The target, a transcriptional regulator from Enterobacterales, poses a problem of mixed chemistry. Its binding site is largely helical, with leucine, valine and alanine side chains lying among amides, hydroxyls and charges. A binder must cover the nonpolar surface without stranding polar groups that would otherwise be solvated by water.

Target sequence: MTELNLLQTQADKAAALLKTLSHTQRLMILCVLIDKPGTEAGELTRISGLSASATSQHLARMKSEGLIEGIREARFIRYHIKNEAIFAVVQTLKNIYCPGE

Starting binder, a 94-residue minibinder: SNEEEDEEEVKKLYKEAKRIIAEAEKIAREFKKKGDEESFKKAVGEILKFLAIAVFIDEDKDLSDKEKIKALKFLIKEANKLKKTLEKKLKALS

All structures and effects on binding described here come from computation, not from experiment. Each design introduces substitutions into the binder and is compared with the parent sequence, the best one found up to that point.

## Design 1: positions 32 and 60

Combining p.Lys32Ser and p.Asp60Trp is predicted to impair binding. In the starting binder, loop residue Asp60 hydrogen-bonds to target Gln10 and forms a salt bridge with Lys13, while Lys32 in helix 1 only grazes target Ile96 and Tyr97. Tryptophan cannot supply that negative charge, a plausible cost, but the variant's placement is too uncertain to interpret. Neither substitution is kept.

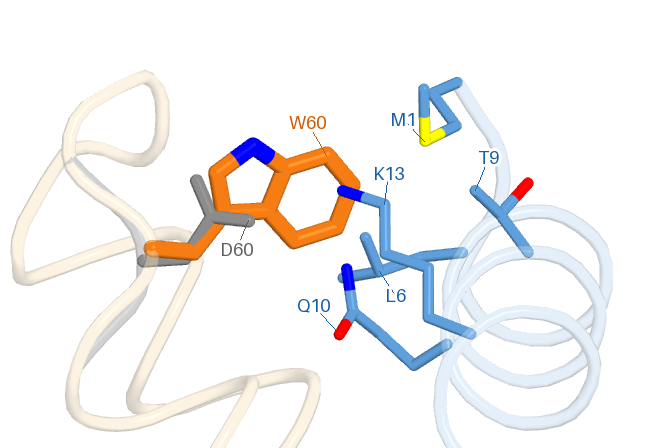
The p.Asp60Trp site near target Gln10 and Lys13, with the old side chain gray, the new one orange and target residues blue. Dashes in these pictures mark polar contacts in a single prediction; the text counts only contacts that most of the models share.

## Design 2: positions 53 and 63

With p.Ile53Val and p.Leu63Met, predicted binding is essentially unchanged. The shorter valine in helix 2 retains target Gln10 but loses Ala11, while methionine in the loop settles against Gln10, which leucine hardly reached. These small shifts may offset each other, and the parent sequence stands.

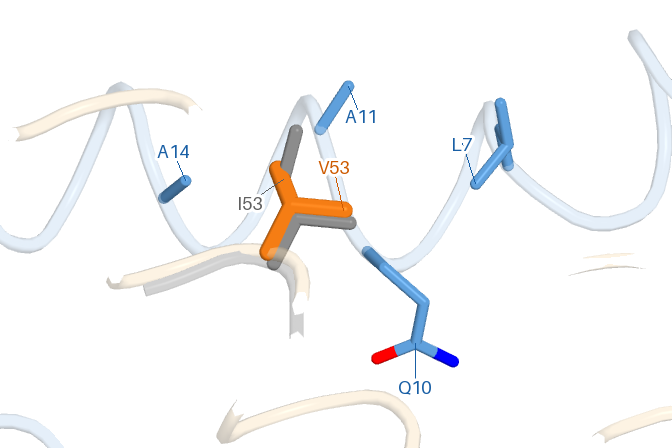
The p.Ile53Val site with target Leu7, Gln10, Ala11 and Ala14.

## Design 3: positions 56 and 70

The pair p.Phe56Leu and p.Lys70Tyr draws level in the prediction and is not retained. Leucine in helix 2 preserves phenylalanine's contacts with target Lys13, Ala14, Leu17 and Ala85, giving up Gln10. Tyrosine in helix 3 rests on target Glu3, as lysine did. An aliphatic side chain can apparently do much of the ring's packing at position 56.

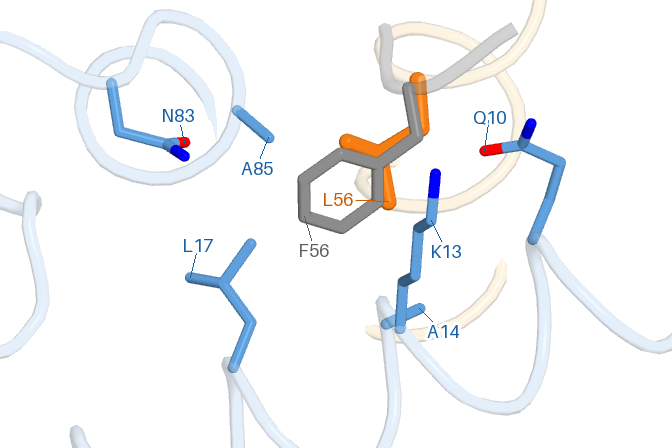
The p.Phe56Leu site with target Gln10, Lys13, Ala14, Leu17 and Ala85.

## Design 4: position 56

On its own, p.Phe56Tyr comes out ahead in the prediction. The ring keeps its contacts with target Gln10, Lys13, Ala14, Leu17 and Ala85, and the residue now hydrogen-bonds to Asn83 in a target loop. The added hydroxyl probably helps by finding a polar partner without sacrificing packing. This becomes the parent sequence.

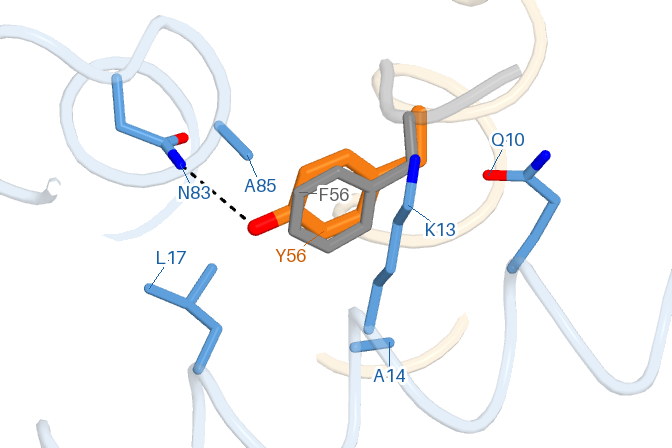
The p.Phe56Tyr site with target Lys13, Ala14, Leu17, Asn83 and Ala85.

## Design 5: positions 51 and 78

Together, p.Leu51Thr and p.Glu78Lys yield a predicted gain, and both are carried forward. Leu51 in helix 2 lay against target Ala88, Val89 and Thr92; threonine still covers Ala88 and Val89 but hydrogen-bonds to Thr92. Binder Glu25 also gains a hydrogen bond to target Asn95, and binder Arg29 bonds to that residue's backbone. Position 78 in helix 3 has no persistent contact in either form. The new polar network is a likely explanation, although the substitutions are not separated.

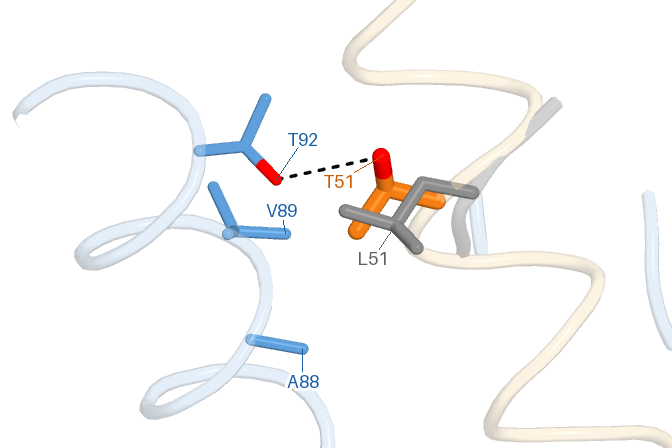
The p.Leu51Thr site with target Ala88, Val89 and Thr92.

## Design 6: position 25

The single substitution p.Glu25Leu brings a large predicted loss and is discarded. Glutamate in helix 1 touched target Thr92, Asn95 and Ile96 and hydrogen-bonded to Asn95, whereas leucine reaches only Ile96. Binder Arg29 also loses its packing against target Ile96 and Pro99. The carboxylate thus seems to organize this end of the interface in a way that a hydrocarbon cannot.

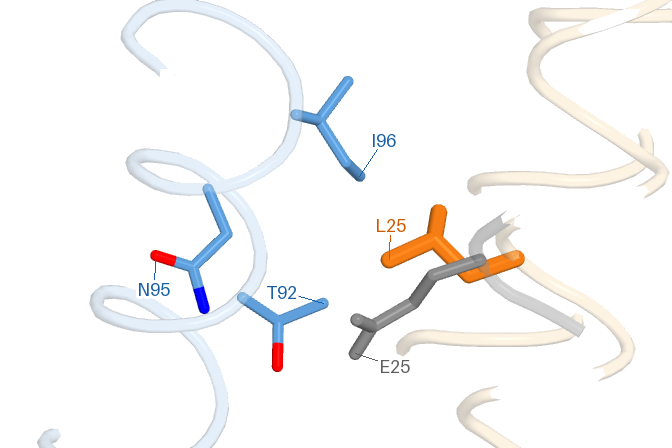
The p.Glu25Leu site with target Thr92, Asn95 and Ile96.

## Design 7: positions 25 and 29

A design joining p.Glu25Leu to p.Arg29Phe falls far behind in the prediction and is dropped. Neither new helix 1 side chain can reproduce the hydrogen bonds to target Asn95, and no reliable bound arrangement emerges. Since p.Glu25Leu is already costly in silico, the phenylalanine's contribution is unknown.

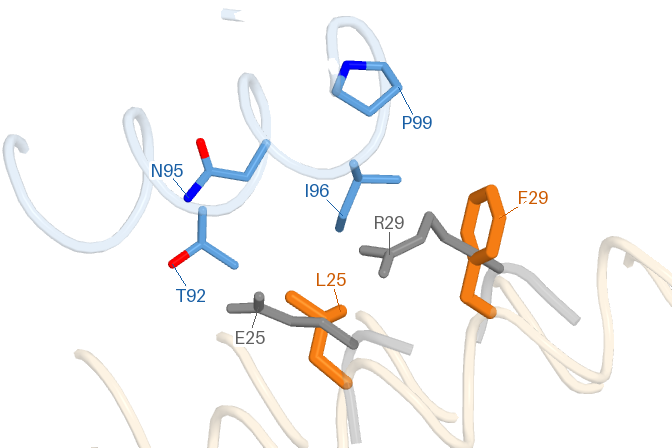
The p.Glu25Leu and p.Arg29Phe sites with target Thr92, Asn95, Ile96 and Pro99.

## Design 8: position 55

Introducing p.Val55Tyr makes no appreciable difference to predicted binding. Valine in helix 2 touched target Ala85, and the larger tyrosine extends to Glu84 as well. This position appears to accept bulk without rewarding it, so valine stays.

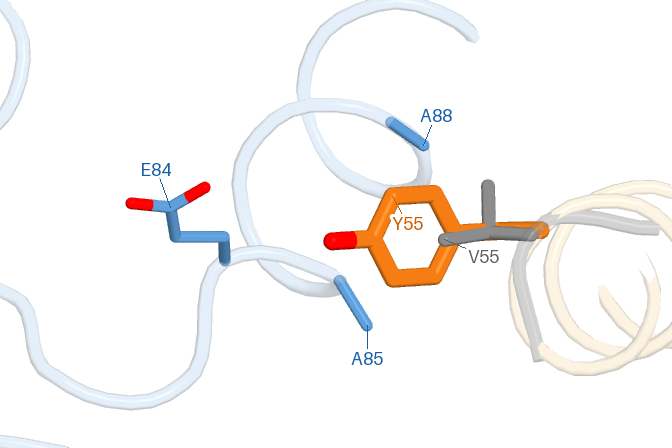
The p.Val55Tyr site with target Glu84, Ala85 and Ala88.

## Design 9: positions 32 and 44

The variant carrying p.Lys32Leu and p.Val44Leu strongly underperforms in silico and is set aside. Position 32 loses its faint contact with target Tyr97, and position 44 in helix 2 moves from target Ile96 to Leu93. The hydrogen bonds from binder Glu25 and Thr51 also disappear. The longer side chain at 44 may unseat this region, though an effect of position 32 cannot be excluded.

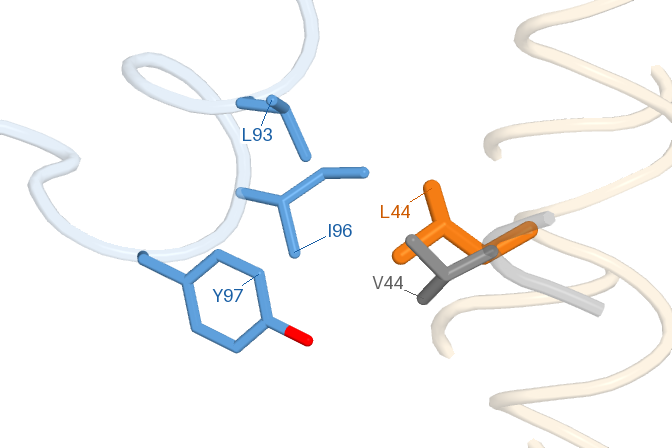
The p.Val44Leu site with target Leu93, Ile96 and Tyr97.

## Design 10: positions 25 and 48

A predicted loss follows from p.Glu25Gln with p.Leu48Met. Glutamine still lies against target Thr92 and Ile96 but, although polar, makes no hydrogen bond to Asn95. Methionine in helix 2 keeps target Leu18 and Leu93 while exchanging Thr92 for Val89, and binder Thr51 and Tyr56 lose their hydrogen bonds. Either substitution could be disturbing the polar contacts, and neither is adopted.

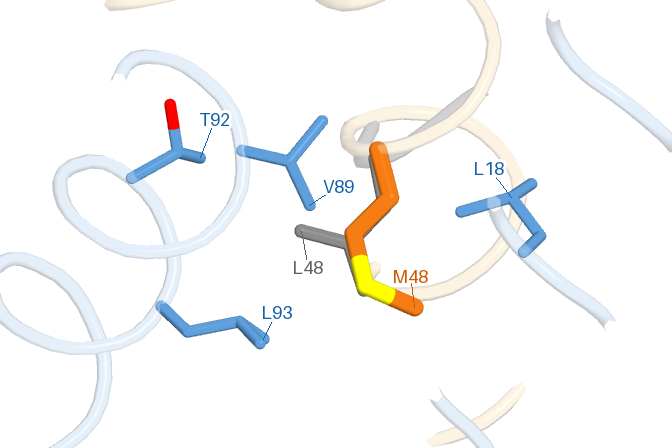
The p.Leu48Met site with target Leu18, Val89, Thr92 and Leu93.

## Design 11: position 74

The prediction is indifferent to p.Phe74Lys. Phenylalanine in helix 3 covered target Glu3, Leu4 and Leu7; lysine keeps Glu3 and Leu7, presumably through its methylene chain. An aromatic ring seems dispensable here, but the parent sequence is unchanged.

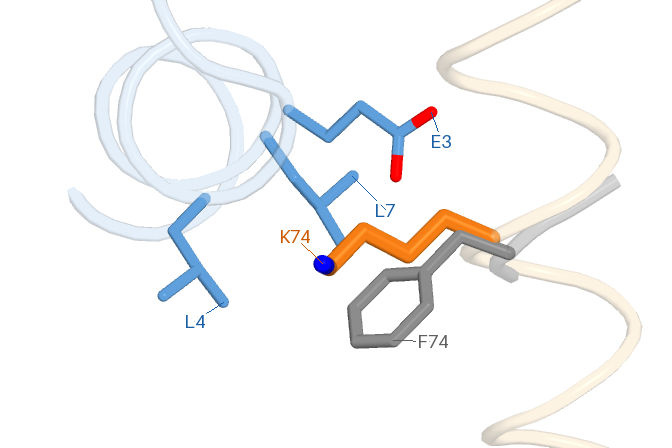
The p.Phe74Lys site with target Glu3, Leu4 and Leu7.

## Design 12: positions 29 and 53

Pairing p.Arg29Phe with p.Ile53Leu is predicted to impair binding severely. Phenylalanine retains target Pro99 but loses Ile96 and arginine's hydrogen bond to the Asn95 backbone. Leucine keeps target Gln10 and trades Ala11 for Leu7. Because position 53 appeared to tolerate valine, removal of the arginine is the likelier cause, though it is not isolated. Both substitutions are abandoned.

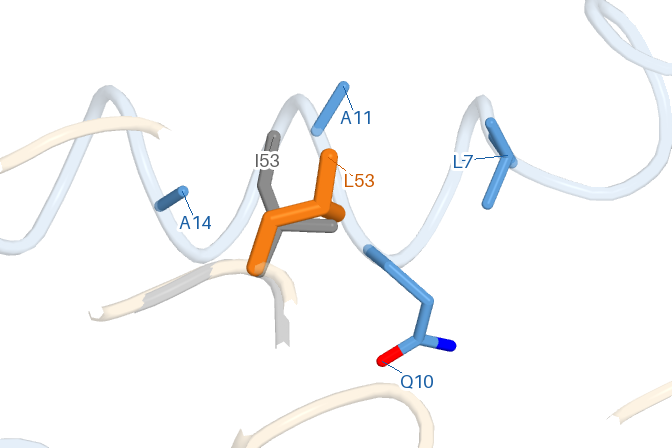
The p.Ile53Leu site with target Leu7, Gln10, Ala11 and Ala14.

## Design 13: position 56

The reversion p.Tyr56Phe comes out behind in the prediction. Phenylalanine packs on much the same surface, adding target Leu17, but loses Asn83 and its hydrogen bond. The bonds from binder Glu25 and Thr51 vanish too, suggesting that the hydroxyl helps seat the whole binder. Tyr56 remains.

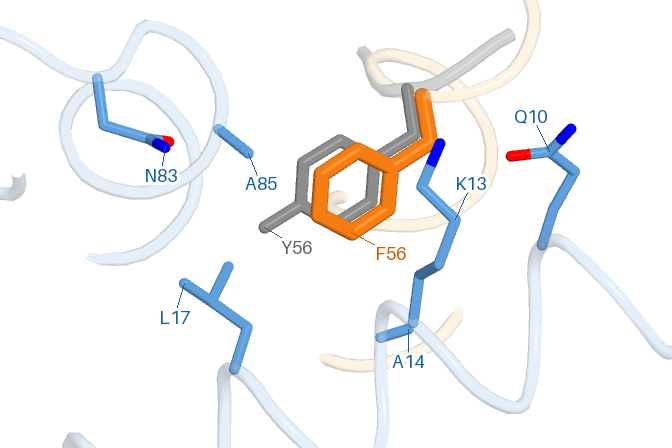
The p.Tyr56Phe site with target Lys13, Ala14, Leu17, Asn83 and Ala85.

## Design 14: positions 58, 71 and 74

The combination of p.Asp58Lys, p.Ala71Leu and p.Phe74Leu outperforms the parent sequence in silico and replaces it. In helix 3, Ala71 reached only target Leu6, whereas leucine spans Glu3, Leu6 and Leu7. Leu74 holds target Leu4 and Leu7 while releasing Glu3. Position 58 in helix 2 has no lasting contact before or after, although an unfavorable approach of binder Glu59 to target Glu84 disappears. Better aliphatic packing and reduced repulsion may both contribute; no substitution can be credited individually.

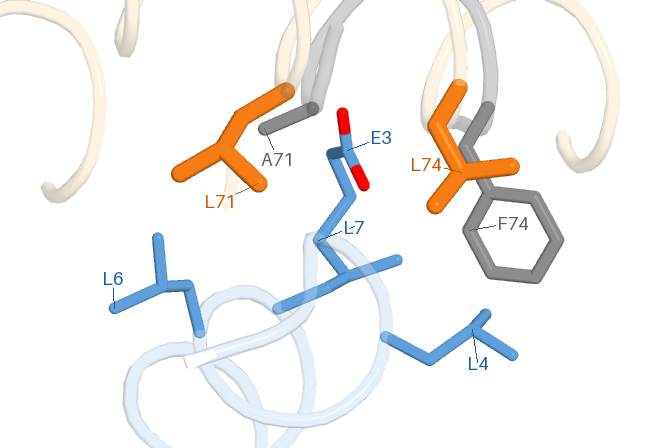
The p.Ala71Leu and p.Phe74Leu sites with target Glu3, Leu4, Leu6 and Leu7.

## Design 15: positions 63 and 71

Introduced together, p.Leu63Phe and p.Leu71Tyr give a predicted loss and are not kept. Phenylalanine makes fuller contact with target Gln10, but tyrosine touches only Leu6, losing Glu3 and Leu7. Binder Glu25 and Tyr56 also lose their hydrogen bonds. One or both rigid rings may fit poorly against this helix.

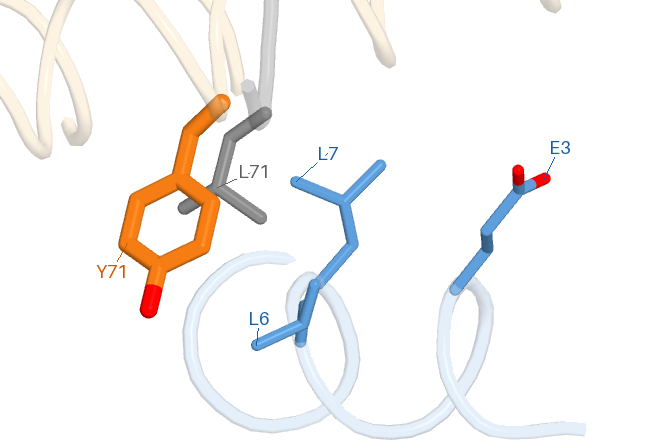
The p.Leu71Tyr site with target Glu3, Leu6 and Leu7.

## Design 16: positions 45, 52 and 56

With p.Gly45Glu, p.Ala52Asp and p.Tyr56Phe, all in helix 2, the design trails far behind in the prediction and is rejected. Position 45 loses its marginal contact with target Leu18, and position 56 again loses its bond to Asn83. Where Ala52 rested on target Ala14, aspartate now presses against Ala14, Leu17 and Val89. Burying a carboxylate among these nonpolar residues probably adds to the cost of removing the hydroxyl.

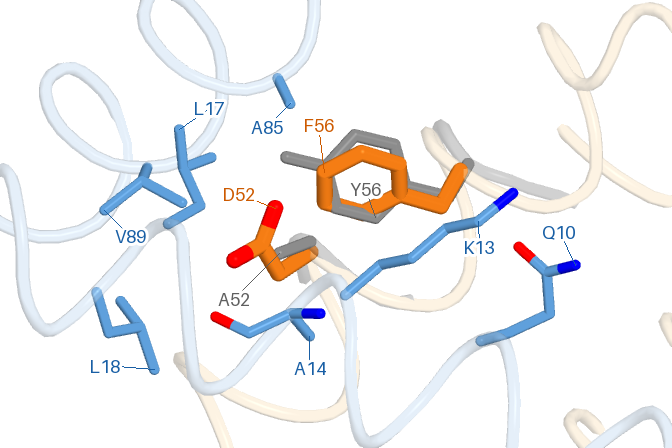
The p.Ala52Asp and p.Tyr56Phe sites with target Lys13, Ala14, Leu17, Ala85 and Val89.

## What the site favors

The best sequence is design 14, which carries p.Leu51Thr, p.Phe56Tyr, p.Asp58Lys, p.Ala71Leu, p.Phe74Leu and p.Glu78Lys. It comes out far ahead of the starting binder in the prediction, with a confidently modelled interface.

Final sequence: SNEEEDEEEVKKLYKEAKRIIAEAEKIAREFKKKGDEESFKKAVGEILKFTAIAVYIKEDKDLSDKEKIKLLKLLIKKANKLKKTLEKKLKALS

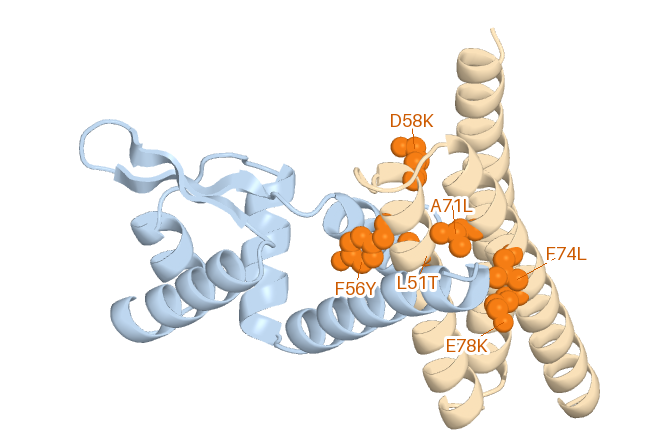
The final complex, with the target pale blue, the binder pale orange and side chains that differ from the start as orange spheres.

The predictions favor a nonpolar core flanked by specific hydrogen bonds. Binder Phe40, Val44 and Leu48 cover the patch around target Leu18, Leu93, Ile96 and Tyr97, a small Ala52 faces target Ala14, and leucines at 71 and 74 meet the leucines of the target's first helix. Among the polar contacts, Glu25 and the Tyr56 hydroxyl, bonded to target Asn95 and Asn83 respectively, have the most direct support. Evidence from combined substitutions also favors Arg29 for the target's Asn95 backbone, Thr51 for Thr92 and Asp60 for Gln10.

Binder positions 55 and 74 appear permissive. The predictions argue against replacing the hydrogen-bonding residues with hydrocarbons and, more tentatively, against a charge at 52, a longer side chain at 44 or aromatic rings at 63 and 71.